The binder covers a surface of the bacterial Ala-tRNA(Pro) deacylase built from loops, a stretch of strand and parts of helices. Leucine, phenylalanine and proline side chains lie there among charged ones, mostly basic.

Target sequence: MSEVQPKTQDELFQFLDSLGIEHTTKRHAPVFTVAESVALRDEIPGGHTKNLFVKDKKDNYFLLTVEENATVDLKTVHTIIGGASKVSFGRPEKLMEYLGVVPGAVTAFGVINDTQKQVKIIVDEALMKEATVNCHPLANDATTSIASKDLLRFIEATGHEPLVLKVAS

Starting 80-residue minibinder: SIIERILSLLEKTKEAARKKEVKKIKALLEELLDIFEKEGPYREYAEKAKIMMEIIVDPHQFDTWVQSLIDEIEELKAQE

A model of the two together, with the target as the first chain:
């Protein structure tokens, strides 16, 4: 028996509603290339996010939520986020275990599944300059828009402390 | 040189990803893996190549990690 089934989109939306967070969702084809992501970005206003799921050699896991077009220096980011070593890929099985999503659907919303707080979520400070941010609602065929400040409220409501740091350029 | 071969394969991998050529991506990563496993200075990158095969469907993670590997190999080249 698995311990917990991943939250569904409806459960995510109900959670957002319970916090009084306004949200709007656009459905689209799954995005499989950077070019497809850019085309979608032009149709949906606001800051588009991408998420890097990484770990250090001590198996501390991090989710880096940054602007879609930003660059993260993976050689040095550990010095900013408090990693014990240079980061490497978080494997897909840990992504599913902790965040309840598959590659291609990685999202800040995934921390709703991280009930044991195994993942430290970092939000790049540039995203907080956007009025609205756009994230996958636990699936790669939709994009959900919320106020940028509401992303932080969401993260806090899941029991995580969001760290707003400059991790991308 | 072997470094130049590795960089060429990595750049081809980025281009194949832009074109959504999954079979070509897998073939290129398998060739990279073979080189990394056989060439002592690059053995540490073999695990990265294996994981990259699992995330091909995630374009932002894949692109980020391919570029990260290119950057690391270019640093090694600069030491020659």
């Amino acid at each position: 028996m698995s311990e917990v089934q991943p939250k569904t989109q409806d459960e995510l939306f109900q959670f957002l509603d319970s916090l009084g967070i306004e949200h709007t969702t656009k459905r689209h084809a799954p995005v499989f290339t950077v070019a497809e992501s850019v085309a979608l970005r032009d149709e949906i206003p606001g800051g588009h996010t991408k998420n890097l799921f990484v770990k250090d050699k001590k198996d501390n896991y991090f989710l880096l939520t940054v602007e879609e077009n930003a660059t993260v220096d993976l050689k040095t980011v550990h010095t900013i986020i408090g990693g014990a070593s240079k980061v490497s890929f978080g494997r897909p099985e840990k992504l599913m275990e902790y965040l309840g999503v598959v590659p291609g659907a990685v999202t800040a919303f995934g921390v709703i599944n991280d009930t044991q707080k195994q993942v430290k979520i970092i939000v790049d400070e540039a995203l907080m300059k956007e009025a609205t941010v756009n994230c996958h609602p636990l699936a790669n065929d939709a994009t959900t828009s919320i106020a940028s400040k509401d992303l932080l409220r969401f993260i806090e409501a899941t029991g995580h402390e969001p760290l707003v740091l400059k991790v991308a350029s | 040189s072997i470094i130049e071969r590795i960089l060429s394969l990595l750049e081809k991998t980025k281009e194949a990803a832009r074109k959504k050529e999954v079979k070509k991506i897998k073939a290129l990563l398998e060739e990279l893996l073979d080189i990394f496993e056989k060439e002592g200075p690059y053995r540490e990158y073999a695990e990265k190549a294996k994981i990259m095969m699992e995330i091909i469907v995630d374009p932002h993670q894949f692109d980020t990690w391919v570029q990260s590997l290119i950057d690391e190999i270019e640093e090694l080249k600069a030491q020659e």

All structures are modelled, and whether a change strengthens, weakens or maintains binding is computed, not measured. Each mutant alters the parent, the best binder so far.

## Mutant 1: three basic side chains

The changes are p.Ile51Arg, p.His60Arg and p.Glu75Lys. Binder Ile51 rests on target Phe89 and Arg91, His60 hydrogen-bonds to target Ser37 and Glu68, and Glu75 pairs with target Lys75. The predicted effect is strongly negative. No reliable pose emerges; added positive charge may suit this basic surface poorly, but the changes cannot be separated.

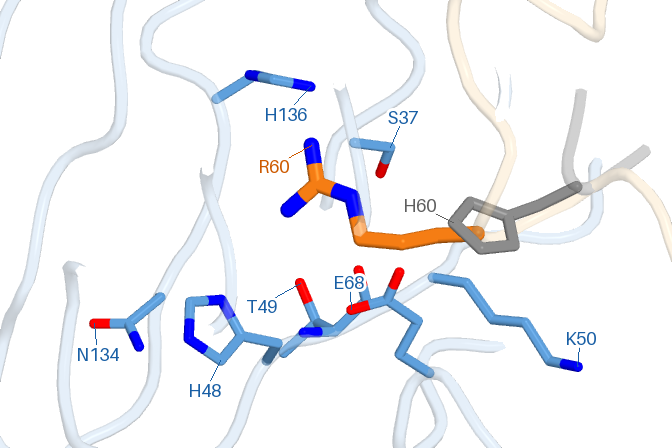
p.His60Arg, with the old side chain gray, the new one orange, and target residues including Ser37, Lys50 and Glu68 blue. Each close-up shows one of several predicted models, with close polar atoms joined by dashes; the text goes by what most predictions agree on, which may be fewer bonds.

## Mutant 2: position 20

p.Lys20Tyr replaces a loop lysine lying against target Phe32 and Thr33. Predicted affinity increases, and this mutant becomes the parent. Tyrosine keeps only the Phe32 contact, suggesting that an aromatic partner suits that ring.

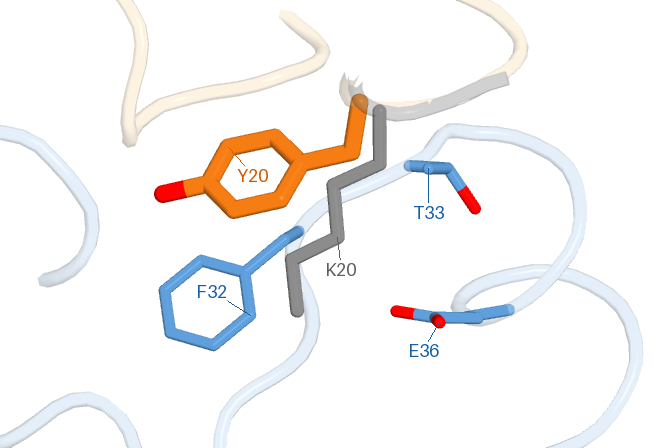
p.Lys20Tyr beside target Phe32, Thr33 and Glu36.

## Mutant 3: position 47

p.Glu47Asn alters a helix 3 glutamate salt-bridged to target Arg91. Predicted affinity is essentially unchanged, and the parent stays. Asparagine makes no lasting contact, so this bridge apparently contributes little.

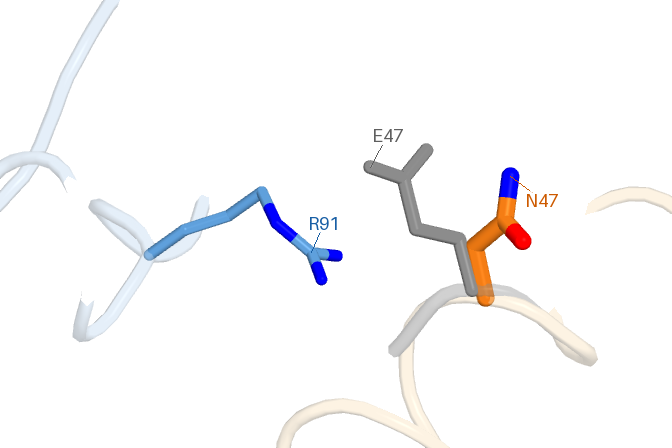
p.Glu47Asn with target Arg91.

## Mutant 4: position 72

In helix 4, p.Glu72Trp replaces the salt-bridge partner of target Lys86. A large predicted loss follows. The binder cannot be placed with confidence, and either the missing charge or the added bulk could be responsible.

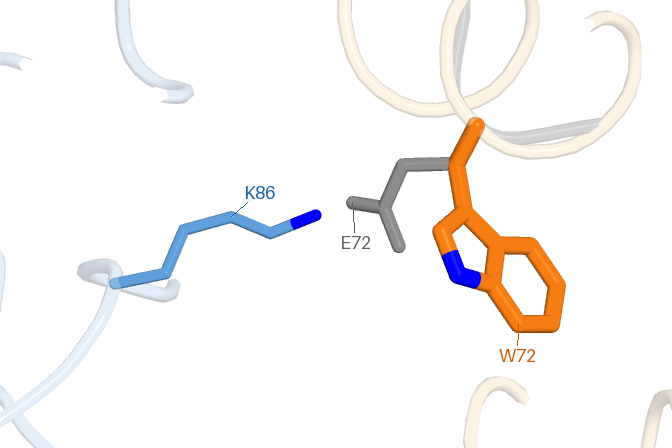
p.Glu72Trp near target Lys86, overlaid on the parent's pose.

## Mutant 5: positions 55, 71 and 72

This mutant combines p.Ile55Val, p.Asp71Glu and p.Glu72Arg. In the parent, Ile55 touches target Pro103, Asp71 has no stable partner, and Glu72 pairs with target Lys86. It is far inferior by the score, and its pose is uncertain. Repulsion between the arginine and that lysine is plausible, though not tested alone.

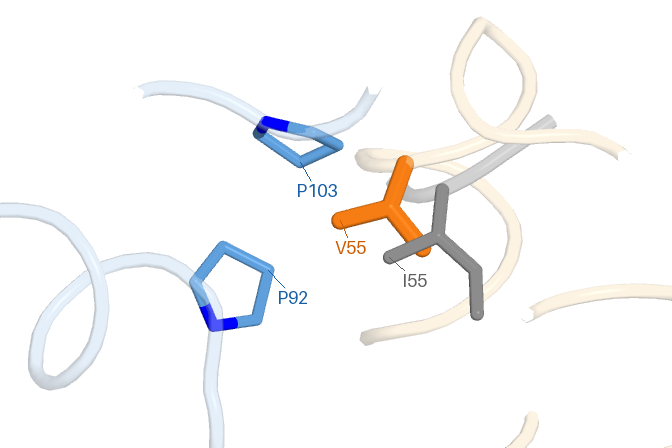
p.Ile55Val with target Pro92 and Pro103, overlaid on the parent's pose.

## Mutant 6: position 65

p.Trp65Asn exchanges a helix 4 tryptophan nestled against target Val54, Leu74, Ser88 and Phe89. Predicted affinity decreases sharply. No dependable pose is found, probably because a small polar residue cannot cover this largely hydrophobic patch.

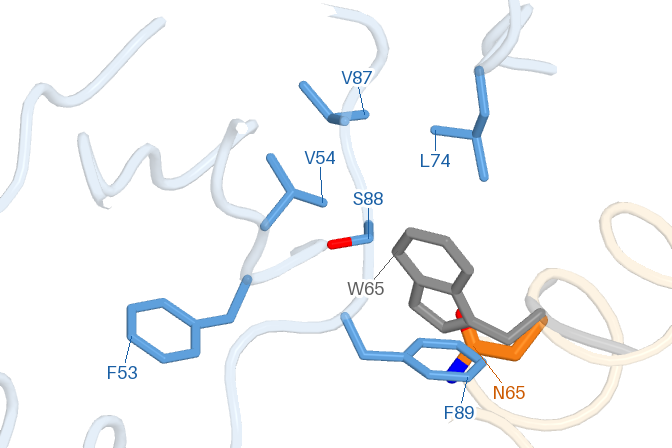
p.Trp65Asn on the parent's pose, with target Val54, Leu74, Ser88 and Phe89.

## Mutant 7: positions 54, 58 and 60

Here p.Glu54Met accompanies p.Asp58Tyr and p.His60Trp. Binder Glu54 meets target Pro92 near Glu93, Asp58 hydrogen-bonds to the backbone of target Gly104, and His60 bonds to target Ser37 and Glu68. The predicted loss is large, and the pose is unresolved. Bulky rings may disrupt those hydrogen bonds, although no single change can be blamed.

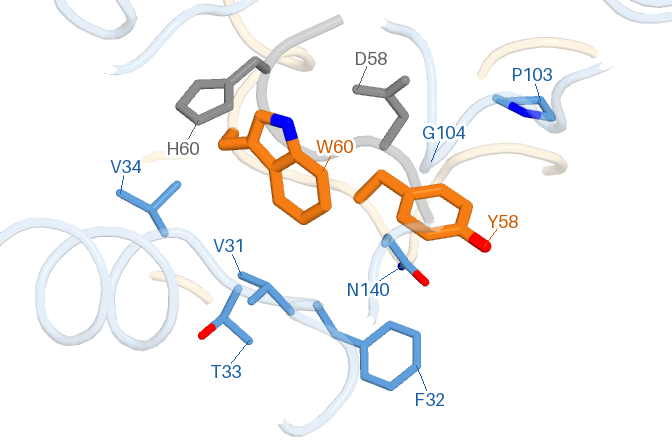
p.His60Trp and p.Asp58Tyr with target Phe32, Val34, Pro103 and Gly104.

## Mutant 8: positions 17, 51 and 64

The changes are p.Ala17Gly, p.Ile51Met and p.Thr64Phe. Binder Ala17 grazes target Thr33, Ile51 contacts target Phe89 and Arg91, and Thr64 sits against target Leu52 and Leu74. The predicted effect is negative. Glycine makes no lasting contact, while methionine and phenylalanine keep their predecessors' partners. Elsewhere, binder Gln61 loses its hydrogen bond to target Phe53, and Glu72 its bridge to target Lys86, perhaps because helix 4 shifts.

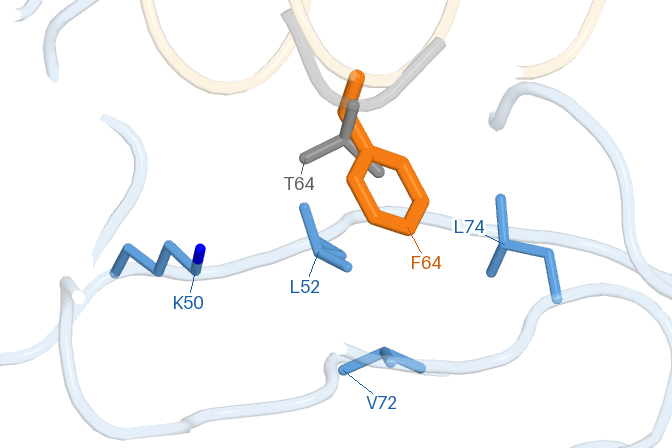
p.Thr64Phe among target Lys50, Leu52, Val72 and Leu74.

## Mutant 9: positions 50, 57 and 80

This mutant carries p.Lys50Glu, p.Val57Pro and p.Glu80Gln. Of the old residues, only the loop valine consistently touches the target, at Phe32 and Pro103. The mutant is superior by the score, and all three changes carry forward. Binder Glu50 brushes target Arg91, Pro57 retains target Phe32, Gln80 stays free, and Gln61 gains contact with target Leu52. A stiffer loop or better charge matching could explain this, but neither is isolated.

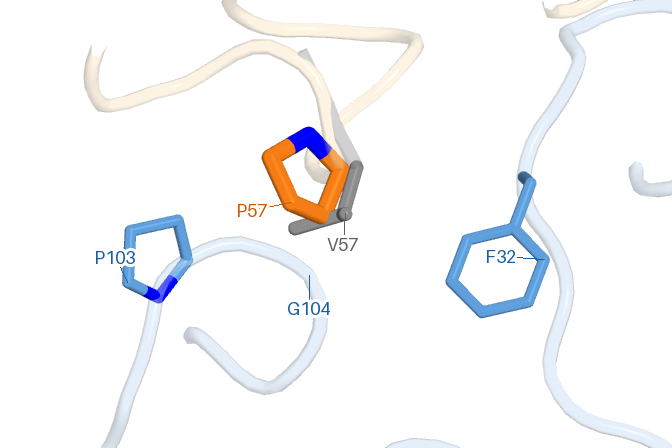
p.Val57Pro beside target Phe32, Pro103 and Gly104.

## Mutant 10: position 18

p.Arg18Ala shortens a helix 1 residue that only just reaches target Thr33. The predicted effect is neutral, so the parent is retained. Alanine makes the same glancing contact, consistent with a peripheral position.

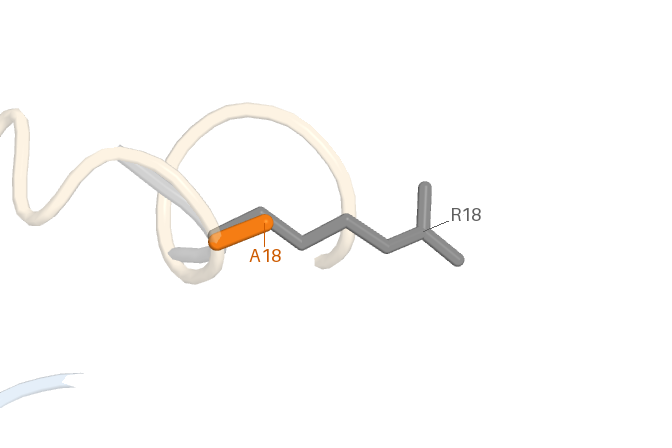
p.Arg18Ala, with no target residue near enough to draw.

## Mutant 11: position 51

p.Ile51Gln replaces the helix 3 isoleucine lying on target Phe89 and Arg91. Predicted affinity decreases greatly. Glutamine holds neither contact, and binder Glu47 loses its bridge to that arginine. A hydrophobic side chain probably helps seat this helix.

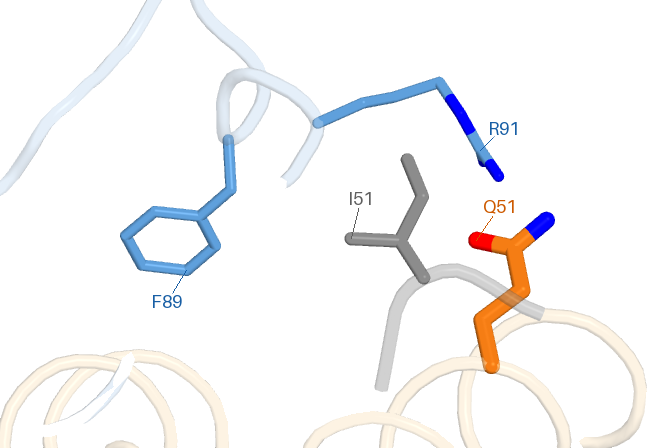
p.Ile51Gln with target Phe89 and Arg91.

## Mutant 12: position 59

At the start of helix 4, p.Pro59Phe replaces a proline touching target Phe32, Thr33 and Val34. The mutant is about equal by the score and is not kept. Phenylalanine also reaches target Val31 and Ser37, and binder Trp65 gains target Val87, but binder His60 loses its contacts with target Val34 and Ser37. These effects may cancel.

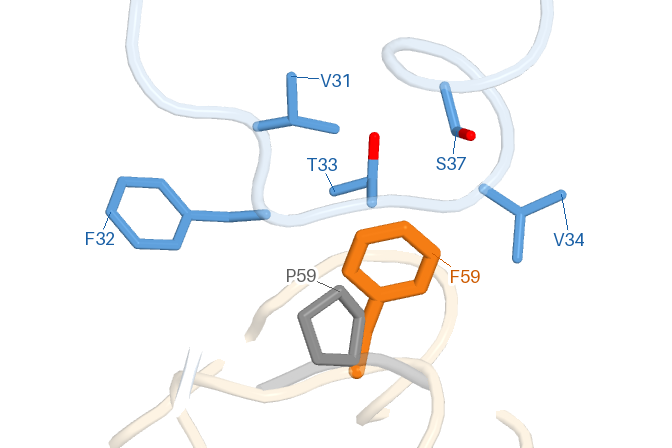
p.Pro59Phe alongside target Val31 to Val34 and Ser37.

## Mutant 13: position 61

p.Gln61Phe alters a glutamine that contacts target Leu52 and hydrogen-bonds to the backbone of target Phe53. The result is a large predicted loss. The ring lies against target Leu52 and Phe89 but cannot form that bond, and binder Pro57 leaves target Phe32. Extra hydrophobic contact apparently cannot replace a polar partner for the strand.

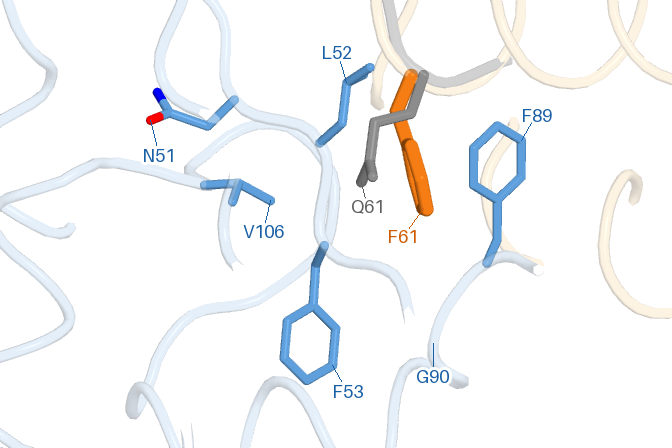
p.Gln61Phe near target Leu52, Phe53 and Phe89.

## Mutant 14: position 60

Now p.His60Arg appears alone. The histidine fits against target Val34 and Lys50 while hydrogen-bonding to target Ser37 and Glu68. The predicted effect is strongly negative. Arginine forms a salt bridge with target Glu68 but gives up target Ser37 and Val34, and binder Pro57 and Pro59 also lose contacts. It may be too long for the site, or disfavored beside the lysine.

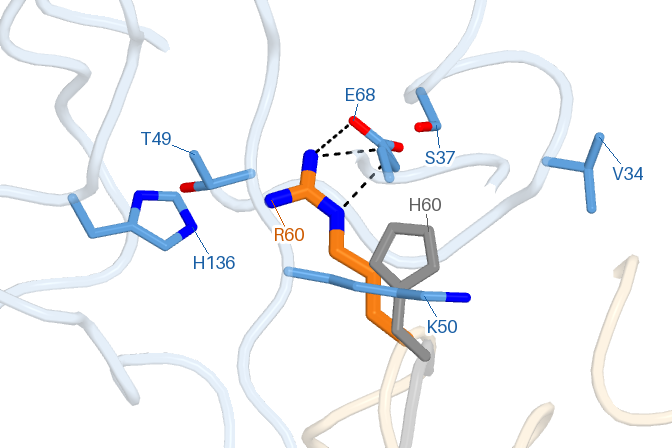
p.His60Arg among target Val34, Ser37, Lys50 and Glu68.

## Mutant 15: position 48

p.Lys48Asp reverses the charge of a helix 3 lysine close to target Lys86. There is a predicted gain, and the change is kept. Aspartate touches target Ser88, and binder Ser68 gains target Leu74, while binder His60 and Trp65 lose target Val34 and Ser88, respectively. Relief of charge repulsion is the likely reason.

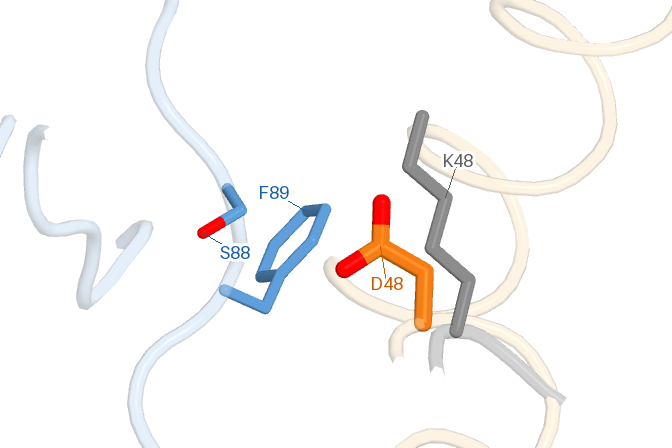
p.Lys48Asp beside target Ser88 and Phe89.

## The resulting interface

Mutant 15 is the best design, far superior to the start by the score. It carries p.Lys20Tyr, p.Lys48Asp, p.Lys50Glu, p.Val57Pro and p.Glu80Gln.

Final sequence: SIIERILSLLEKTKEAARKYEVKKIKALLEELLDIFEKEGPYREYAEDAEIMMEIIPDPHQFDTWVQSLIDEIEELKAQQ

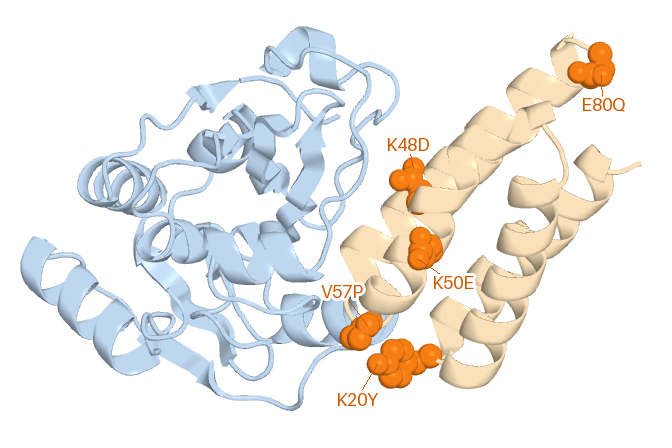
The final complex, with the target pale blue, the binder pale orange, and side chains differing from the start as orange spheres.

The predictions favor an interface carried by binder helices 3 and 4: hydrophobic Ile51, a large aromatic at 65, and hydrogen-bonding His60 and Gln61. Around these, they favor tyrosine at 20 against target Phe32, and acidic residues at 48 and 72 on the surface around target Lys86. Binder Glu50, which bridges to target Arg91 in the final model, and Pro57 are supported only as part of a combined change. Positions 18, 47 and 59 tolerate the replacements tried. The predictions disfavor polar replacements at 51 and 65, arginine at 60, bulky aromatics at 61 and 72, and probably positive charge facing the target's lysines.